The target was UPF0102 protein C7377_0350, from Bacteroidia.

Target sequence: MAEHNTLGKVGEIKAKEYLESKGYIIFHTNWRYKHKEIDLVALKNDILVFVEVKTRSFGGMQNARECITKSKMRFLIEAADAYVTMFNRPEEVRFDLLALTKSPSTIEIEHIENAFNALDI

Starting minibinder sequence: MNFAEKYSPYAEKVADEMYEELEKTGDYFGVKLEEAAKKAREKAIKELRENGINPDDFTDQEMEIVVENTLFYFVKKVMKKRRKLKKLLQ

A model of the two together, with the target as the first chain:
Amino acid sequence: MAEHNTLGKVGEIKAKEYLESKGYIIFHTNWRYKHKEIDLVALKNDILVFVEVKTRSFGGMQNARECITKSKMRFLIEAADAYVTMFNRPEEVRFDLLALTKSPSTIEIEHIENAFNALDI
Amino acid sequence: MNFAEKYSPYAEKVADEMYEELEKTGDYFGVKLEEAAKKAREKAIKELRENGINPDDFTDQEMEIVVENTLFYFVKKVMKKRRKLKKLLQ
Repeated sequence: MAEHNTLGKVGEIKAKEYLESKGYIIFHTNWRYKHKEIDLVALKNDILVFVEVKTRSFGGMQNARECITKSKMRFLIEAADAYVTMFNRPEEVRFDLLALTKSPSTIEIEHIENAFNALDI
Repeated sequence: MNFAEKYSPYAEKVADEMYEELEKTGDYFGVKLEEAAKKAREKAIKELRENGINPDDFTDQEMEIVVENTLFYFVKKVMKKRRKLKKLLQ
């Protein structure tokens, strides 16, 4: 029903709040490109940051960096290039991963800055 | 020249005006993005019309590009000022 959408939405809200608390300005959530989305587009210190948010349950976790596939990395690189071109943005680009691990009592947040780059294919 | 580049001068001028208004109050730490975005949209529409450009001819995406770039220029000025003020209070 709506519970599955509520979990994803809670994760997005928590990610946005976390980044804002760290001085990021969030310009987009769920920016659509082709048939997929960039979870967050943010700015801090003249760096344009494209953030992938991963929400997962406690106990099934692999390393946060292992939560993102090469296919997803290629999409994010392509989508960021489209964004930069469309908005004519001059800033340096960075790709971050925000891993939220939900347990019955807590939500833990791991923010991996510069999780990958365009040279990783 | 793409759309964002073509209209960047208008976005930059509007951001400058918004920043000048902010300087009058000095409330650099009270700036809220949602309020700034509303103001950026209002001022961008006005600026375009004053230059003979009808923003009603823009797609929603095109209008969002102008508004968001206005906001980018404005926010960068605010963040730069905030950093200067924090150093002075050290």

Nothing was measured at the bench: all structures and all effects on binding were predictions from a model.

E64Y ranked about level with the starting design. E64, on the binder's third helix, had only grazed target F87. The tyrosine lay against that ring and formed a hydrogen bond to target H28, but elsewhere binder Q61 lost touch with target M86, and binder F72 with target L48. The gains and losses may have cancelled out. The starting design remained the baseline.

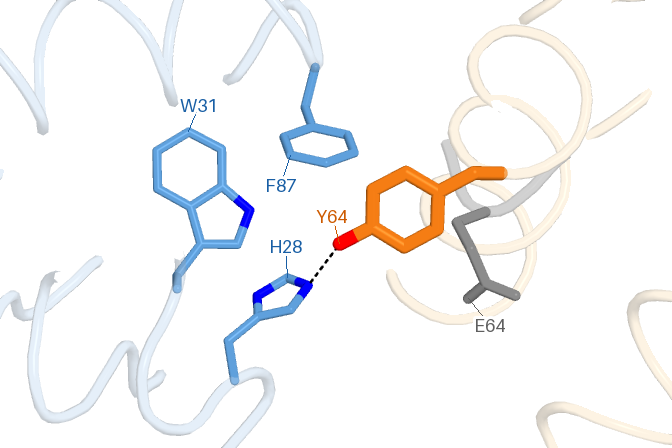
E64Y beside target H28, W31 and F87, with the old side chain in gray, the new one in orange and target residues in blue. Only one of the repeated predictions is pictured each time, with dashes for its possible hydrogen bonds; some don't hold up in repeat predictions, and the text doesn't count them.

F72L was expected to reduce affinity. F72, also on the third helix, rested against target F27, L43, L48 and R89. Leucine held on to the others but no longer reached L48. The smaller side chain probably filled this largely nonpolar site less completely than the phenyl ring did, and F72 was retained.

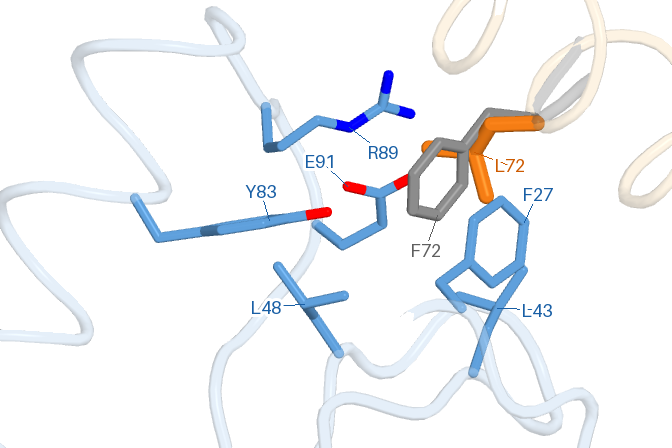
F72L among target F27, L43, L48, Y83, R89 and E91.

A4M was predicted to destabilize the complex severely. In the baseline, A4 on the binder's first helix sat against target F87 and N88. The mutant could not be placed on the target with any confidence, so its contacts were unknown. One plausible reading was that the space held a methyl group but not a long side chain.

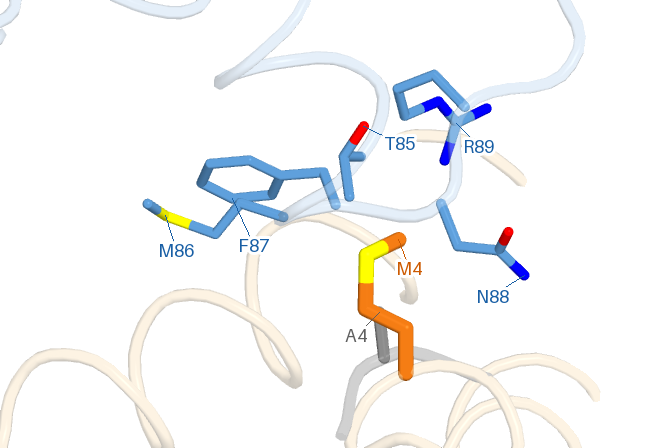
A4M laid onto the baseline pose, near target T85, M86, F87, N88 and R89.

A4Q ranked far lower than the baseline, again without a reliable bound structure. Glutamine is roughly as long as methionine but ends in a polar amide, which in principle could pair with target N88. That both fared so badly pointed to size more than polarity as the difficulty, and alanine stayed.

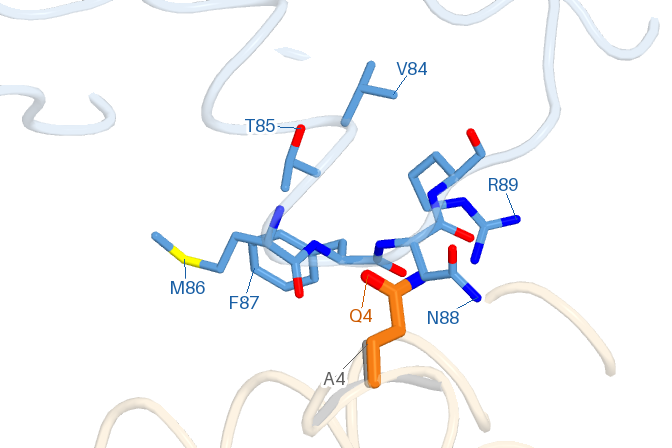
A4Q superposed on the baseline pose, with target V84 through R89.

V75F was expected to enhance affinity greatly. On the third helix, V75 had touched I25 and F27, both on a strand of the target. The phenylalanine contacted only I25, while L33 on the binder's second helix moved from target I25 to F27. The larger ring may have let the two helices cover this hydrophobic patch more snugly, although the contacts alone did not account for so large a gain. This mutant became the baseline.

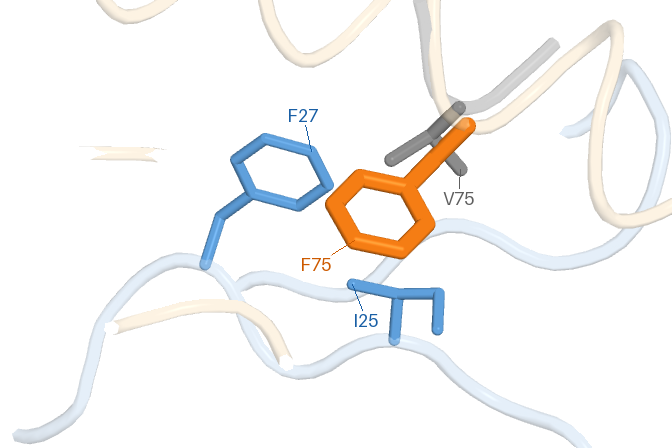
V75F next to target I25 and F27.

N2Y ranked lower than the new baseline. N2, in the loop at the binder's N-terminus, had made a hydrogen bond to the backbone of target T85, whereas tyrosine found no lasting contact with the target. A short amide is well suited to meeting exposed backbone, and the bulky ring apparently offered nothing in its place. The mutation was dropped.

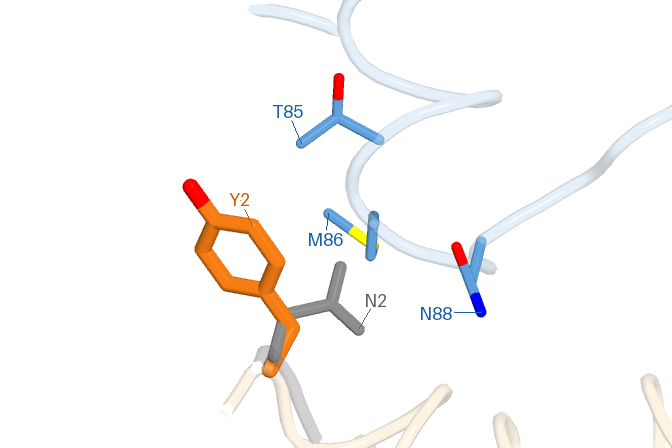
N2Y near target T85, M86 and N88.

E68A left predicted affinity essentially unchanged. E68, in the middle of the third helix, had lain against target F27, H28 and F87 and formed hydrogen bonds to H28 and Y83. Alanine kept only the contact with F87. The glutamate therefore seemed to contribute little overall, perhaps because its hydrogen bonds only just repaid the cost of taking a charge out of water among aromatic rings. The baseline kept E68.

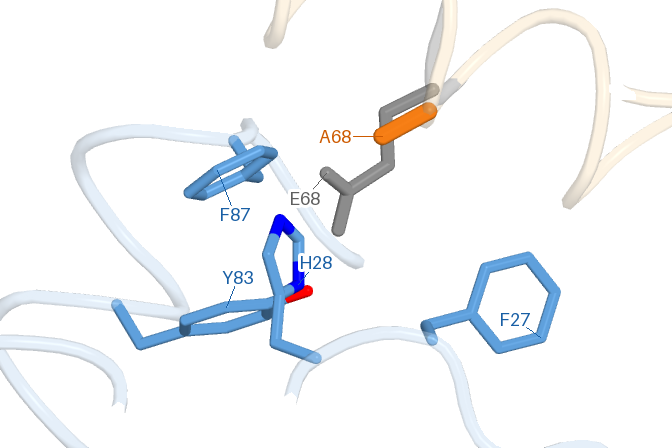
E68A with target F27, H28, Y83 and F87.

Q61D was predicted to destabilize the complex strongly, and no trustworthy binding mode emerged. Q61, early in the third helix, had leaned on target M86. Aspartate is shorter, charged and less comfortable in a helix, any of which could have mattered beside a nonpolar methionine. Loss of the M86 contact was unlikely to be the whole cause, since the E64Y mutant had lost it with no net penalty. Q61 was kept.

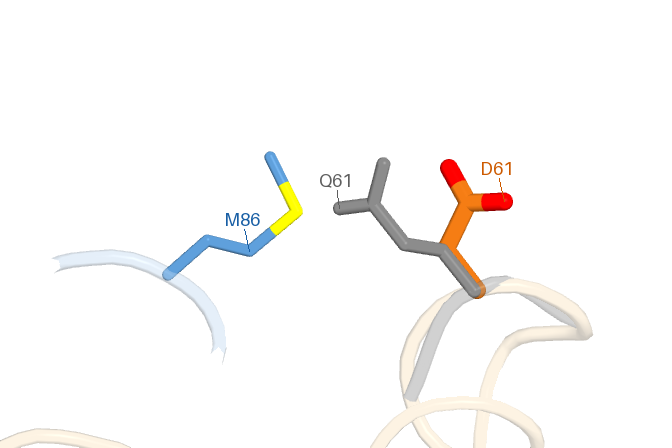
Q61D laid onto the baseline pose, beside target M86.

E68L ranked below the baseline. Leucine touched target F27, H28 and F87, just as glutamate had, but could not form the hydrogen bonds to H28 and Y83. Alanine had given up those same bonds at no evident cost, so their absence did not explain the result. Possibly the branched side chain fitted awkwardly among the target's flat rings. The mutation was not adopted.

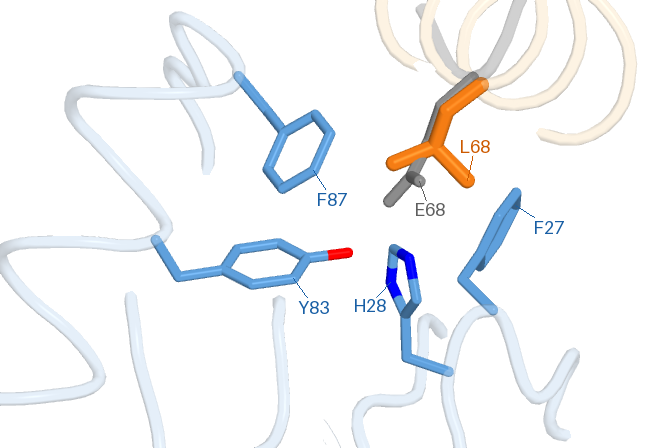
E68L surrounded by target F27, H28, Y83 and F87.

F72W was expected to reduce affinity. Tryptophan preserved the phenylalanine's contacts with target F27, L43, L48 and R89 and extended to E91, while binder K76 lost its salt bridge to target D46. The larger ring may have crowded the site and disturbed its neighbours. With leucine also ranking lower, phenylalanine appeared to be the best-matched size of those tried, and it stayed.

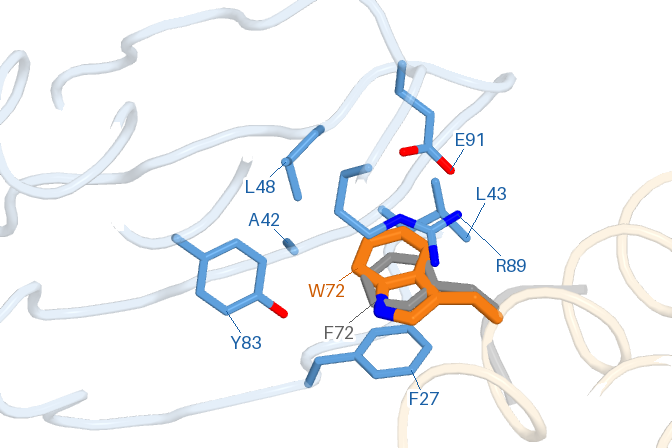
F72W amid target F27, A42, L43, L48, Y83, R89 and E91.

A4I ranked far below the baseline. The fit of alanine against target F87 and N88 gave way to a prediction too uncertain to interpret. Isoleucine is more compact than methionine or glutamine, but it branches close to the backbone. Taken together, these mutants suggested that the first helix approached the target too closely here to admit much more than alanine, which was retained.

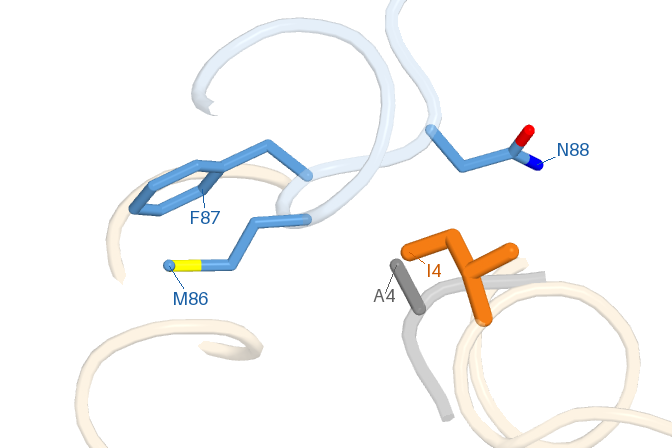
A4I overlaid on the baseline pose, next to target M86, F87 and N88.

R82M was predicted to destabilize the complex. R82, toward the end of the third helix, had only brushed target I25, and methionine made no persistent contact at all. So small a change at the interface did not readily explain the drop. The arginine may have helped through its charge or by supporting the binder's own helices, and it was left in place.

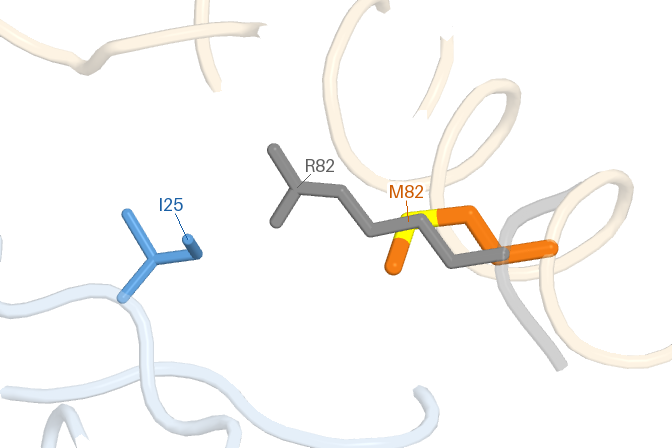
R82M near target I25.

M79Q was expected to enhance affinity. M79, a turn beyond F75 on the third helix, had rested against target I25, L43 and K44. Glutamine stayed in contact with I25 and formed hydrogen bonds to the backbone of target G23, L43 and N45. Nearby, binder K76 gained a contact with target L43 and lost its salt bridge to D46. Where the target's strands gave way to loops, backbone groups were available to an amide that could both donate and accept hydrogen bonds, which probably explained the advantage over methionine. The baseline became V75F/M79Q.

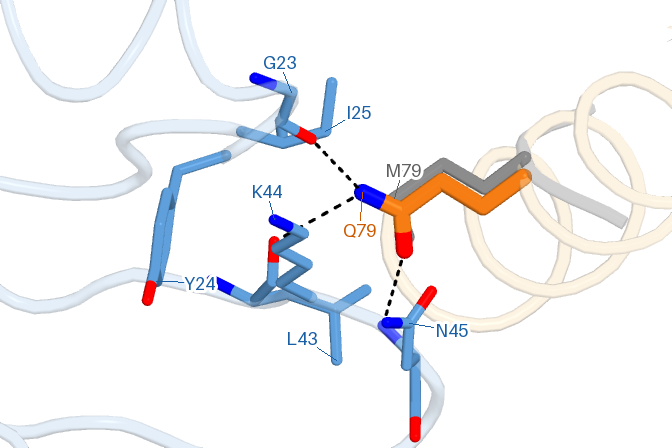
M79Q with target G23, Y24, I25, L43, K44 and N45.

E5P ranked lower than this baseline. Both the glutamate and the proline touched target N88 from the start of the first helix, so the contacts offered no explanation. Proline restricts the backbone and lacks an amide hydrogen, and it may have altered the segment that presented binder N2 and A4 to the target. It was not carried forward.

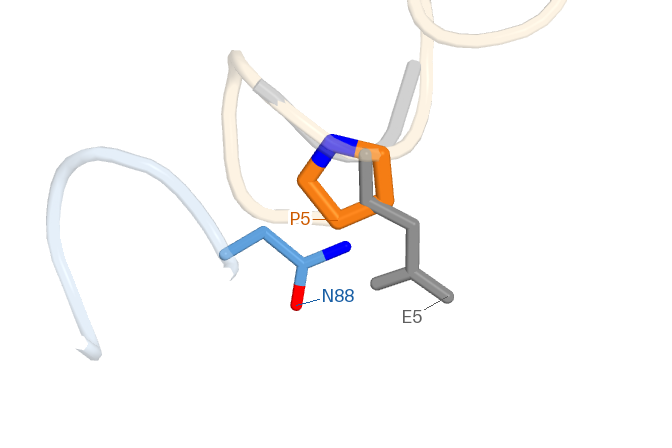
E5P beside target N88.

E68F was predicted to stabilize the complex. Phenylalanine kept the glutamate's contacts with target F27, H28 and F87, without the hydrogen bonds to H28 and Y83. Elsewhere, binder Q61 reached target Y33 and binder F75 gained target F27, while binder F72 and K76 both lost target L43. Alanine had been neutral and leucine unfavorable here, albeit before M79Q was added, so hydrophobicity alone seemed insufficient. A flat aromatic ring probably nested better among the target's own rings. The baseline became E68F/V75F/M79Q.

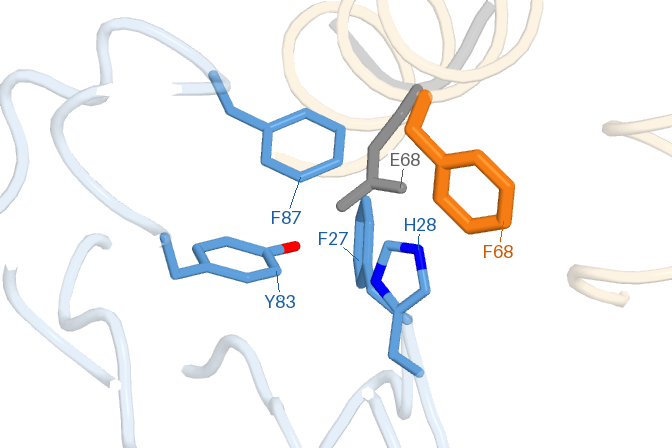
E68F among target F27, H28, Y83 and F87.

E34I was expected to reduce affinity sharply. E34, on the second helix, had formed a salt bridge with K16 on a target helix, and isoleucine made no stable contact with the target. Binder L33 also lost target F27, and binder K76 no longer lay against target E91, although binder R83 gained a salt bridge to target D46. These scattered changes suggested that the binder had shifted, and that the charge pair had helped to hold the second helix in position. E34 was kept.

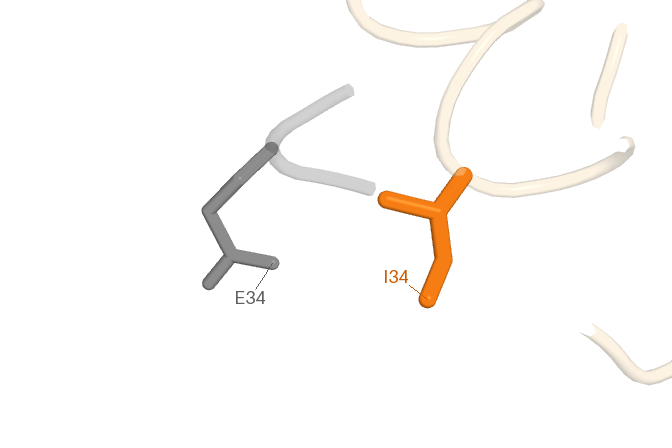
E34I with the baseline binder laid onto the mutant's pose, where no target residue was close enough to be drawn.

F68Y made no appreciable difference to the ranking. Tyrosine met target F27, H28 and F87 as phenylalanine had, and its hydroxyl added no hydrogen bond to the target. This agreed with the idea that the ring itself was what suited the site. The baseline stayed with F68.

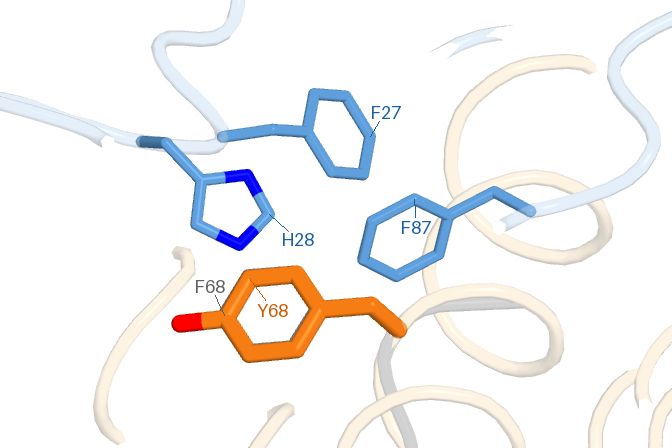
F68Y against target F27, H28 and F87.

E5R was predicted to leave the stability of the complex about the same. In this baseline E5 made only glancing contact with target N88, and arginine did likewise. Tolerance of a full charge reversal suggested that the side chain mattered little, and that the earlier proline had acted through the backbone. E5 was left unchanged.

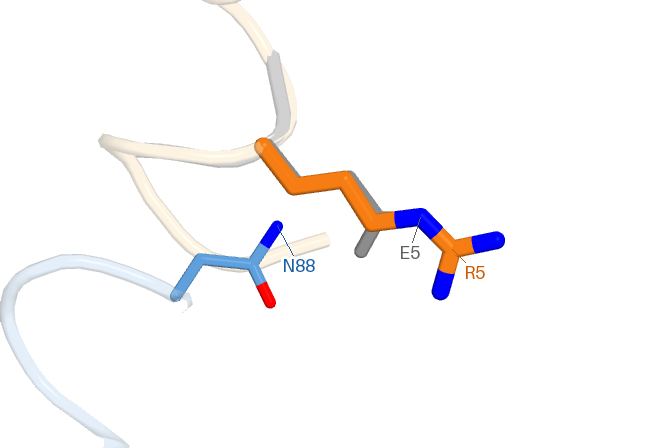
E5R near target N88.

F75W ranked far lower than the baseline. F75 had by then been lying across target I25 and F27, but with tryptophan no dependable bound arrangement was found. Since the step from valine to phenylalanine had been so favorable, the site seemed to reward bulk only up to a limit, which the fused rings probably exceeded. F75 was retained.

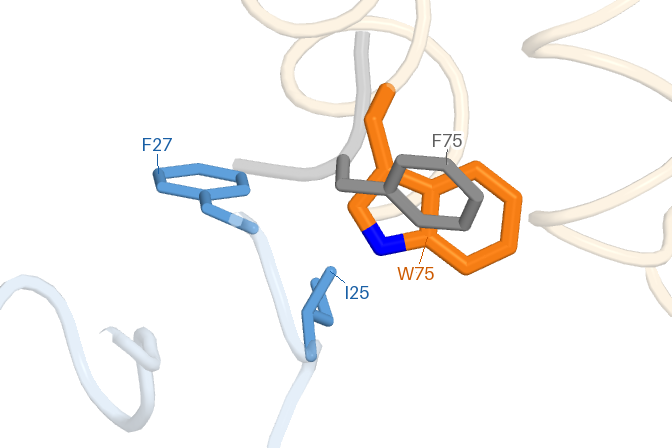
F75W laid onto the baseline pose, with target I25 and F27.

The best design overall was E68F/V75F/M79Q. It ranked far higher than the starting design, and its interface was predicted with confidence.

Final sequence: MNFAEKYSPYAEKVADEMYEELEKTGDYFGVKLEEAAKKAREKAIKELRENGINPDDFTDQEMEIVVFNTLFYFFKKVQKKRRKLKKLLQ

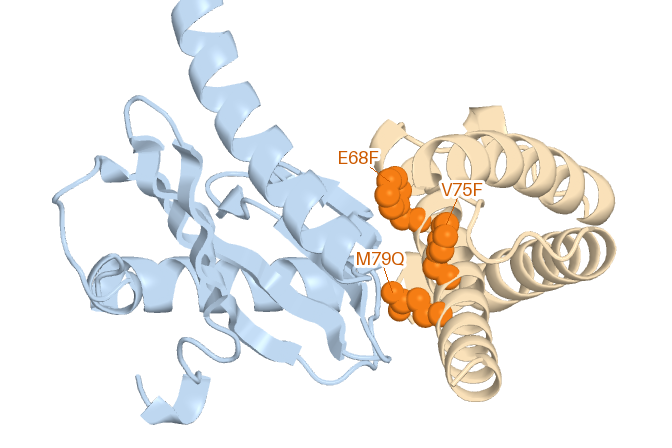
The whole final complex, with the target in pale blue, the binder in pale orange and the side chains that differ from the start as orange spheres.

Overall, the predictions favored a binder whose third helix laid a row of aromatic rings along the target's largely hydrophobic surface. Binder position 68 did best with phenylalanine or tyrosine against target F27, H28 and F87. Position 72 preferred phenylalanine, which in the final model met target F27, L48, Y83 and R89, and position 75 preferred phenylalanine over target I25 and F27. Binder L33, I65 and L71 added nonpolar contacts around this core, though they were never varied.

At the rim, the predictions favored polar side chains matched to particular partners: glutamine at binder position 79 for the backbone of target G23 and L43, glutamate at 34 for target K16, and asparagine at 2 for the backbone of target T85. They also favored keeping Q61 beside target Y33 and M86, R82 near the end of the third helix, and a residue as small as alanine at position 4, against target F87 and N88. Position 64 tolerated tyrosine and position 5 tolerated arginine, neither with a gain. The changes to avoid, on these predictions, were larger side chains at 4, tryptophan at 72 or 75, leucine at 68 or 72, aspartate at 61, proline at 5, and more hydrophobic replacements for N2, E34 or R82.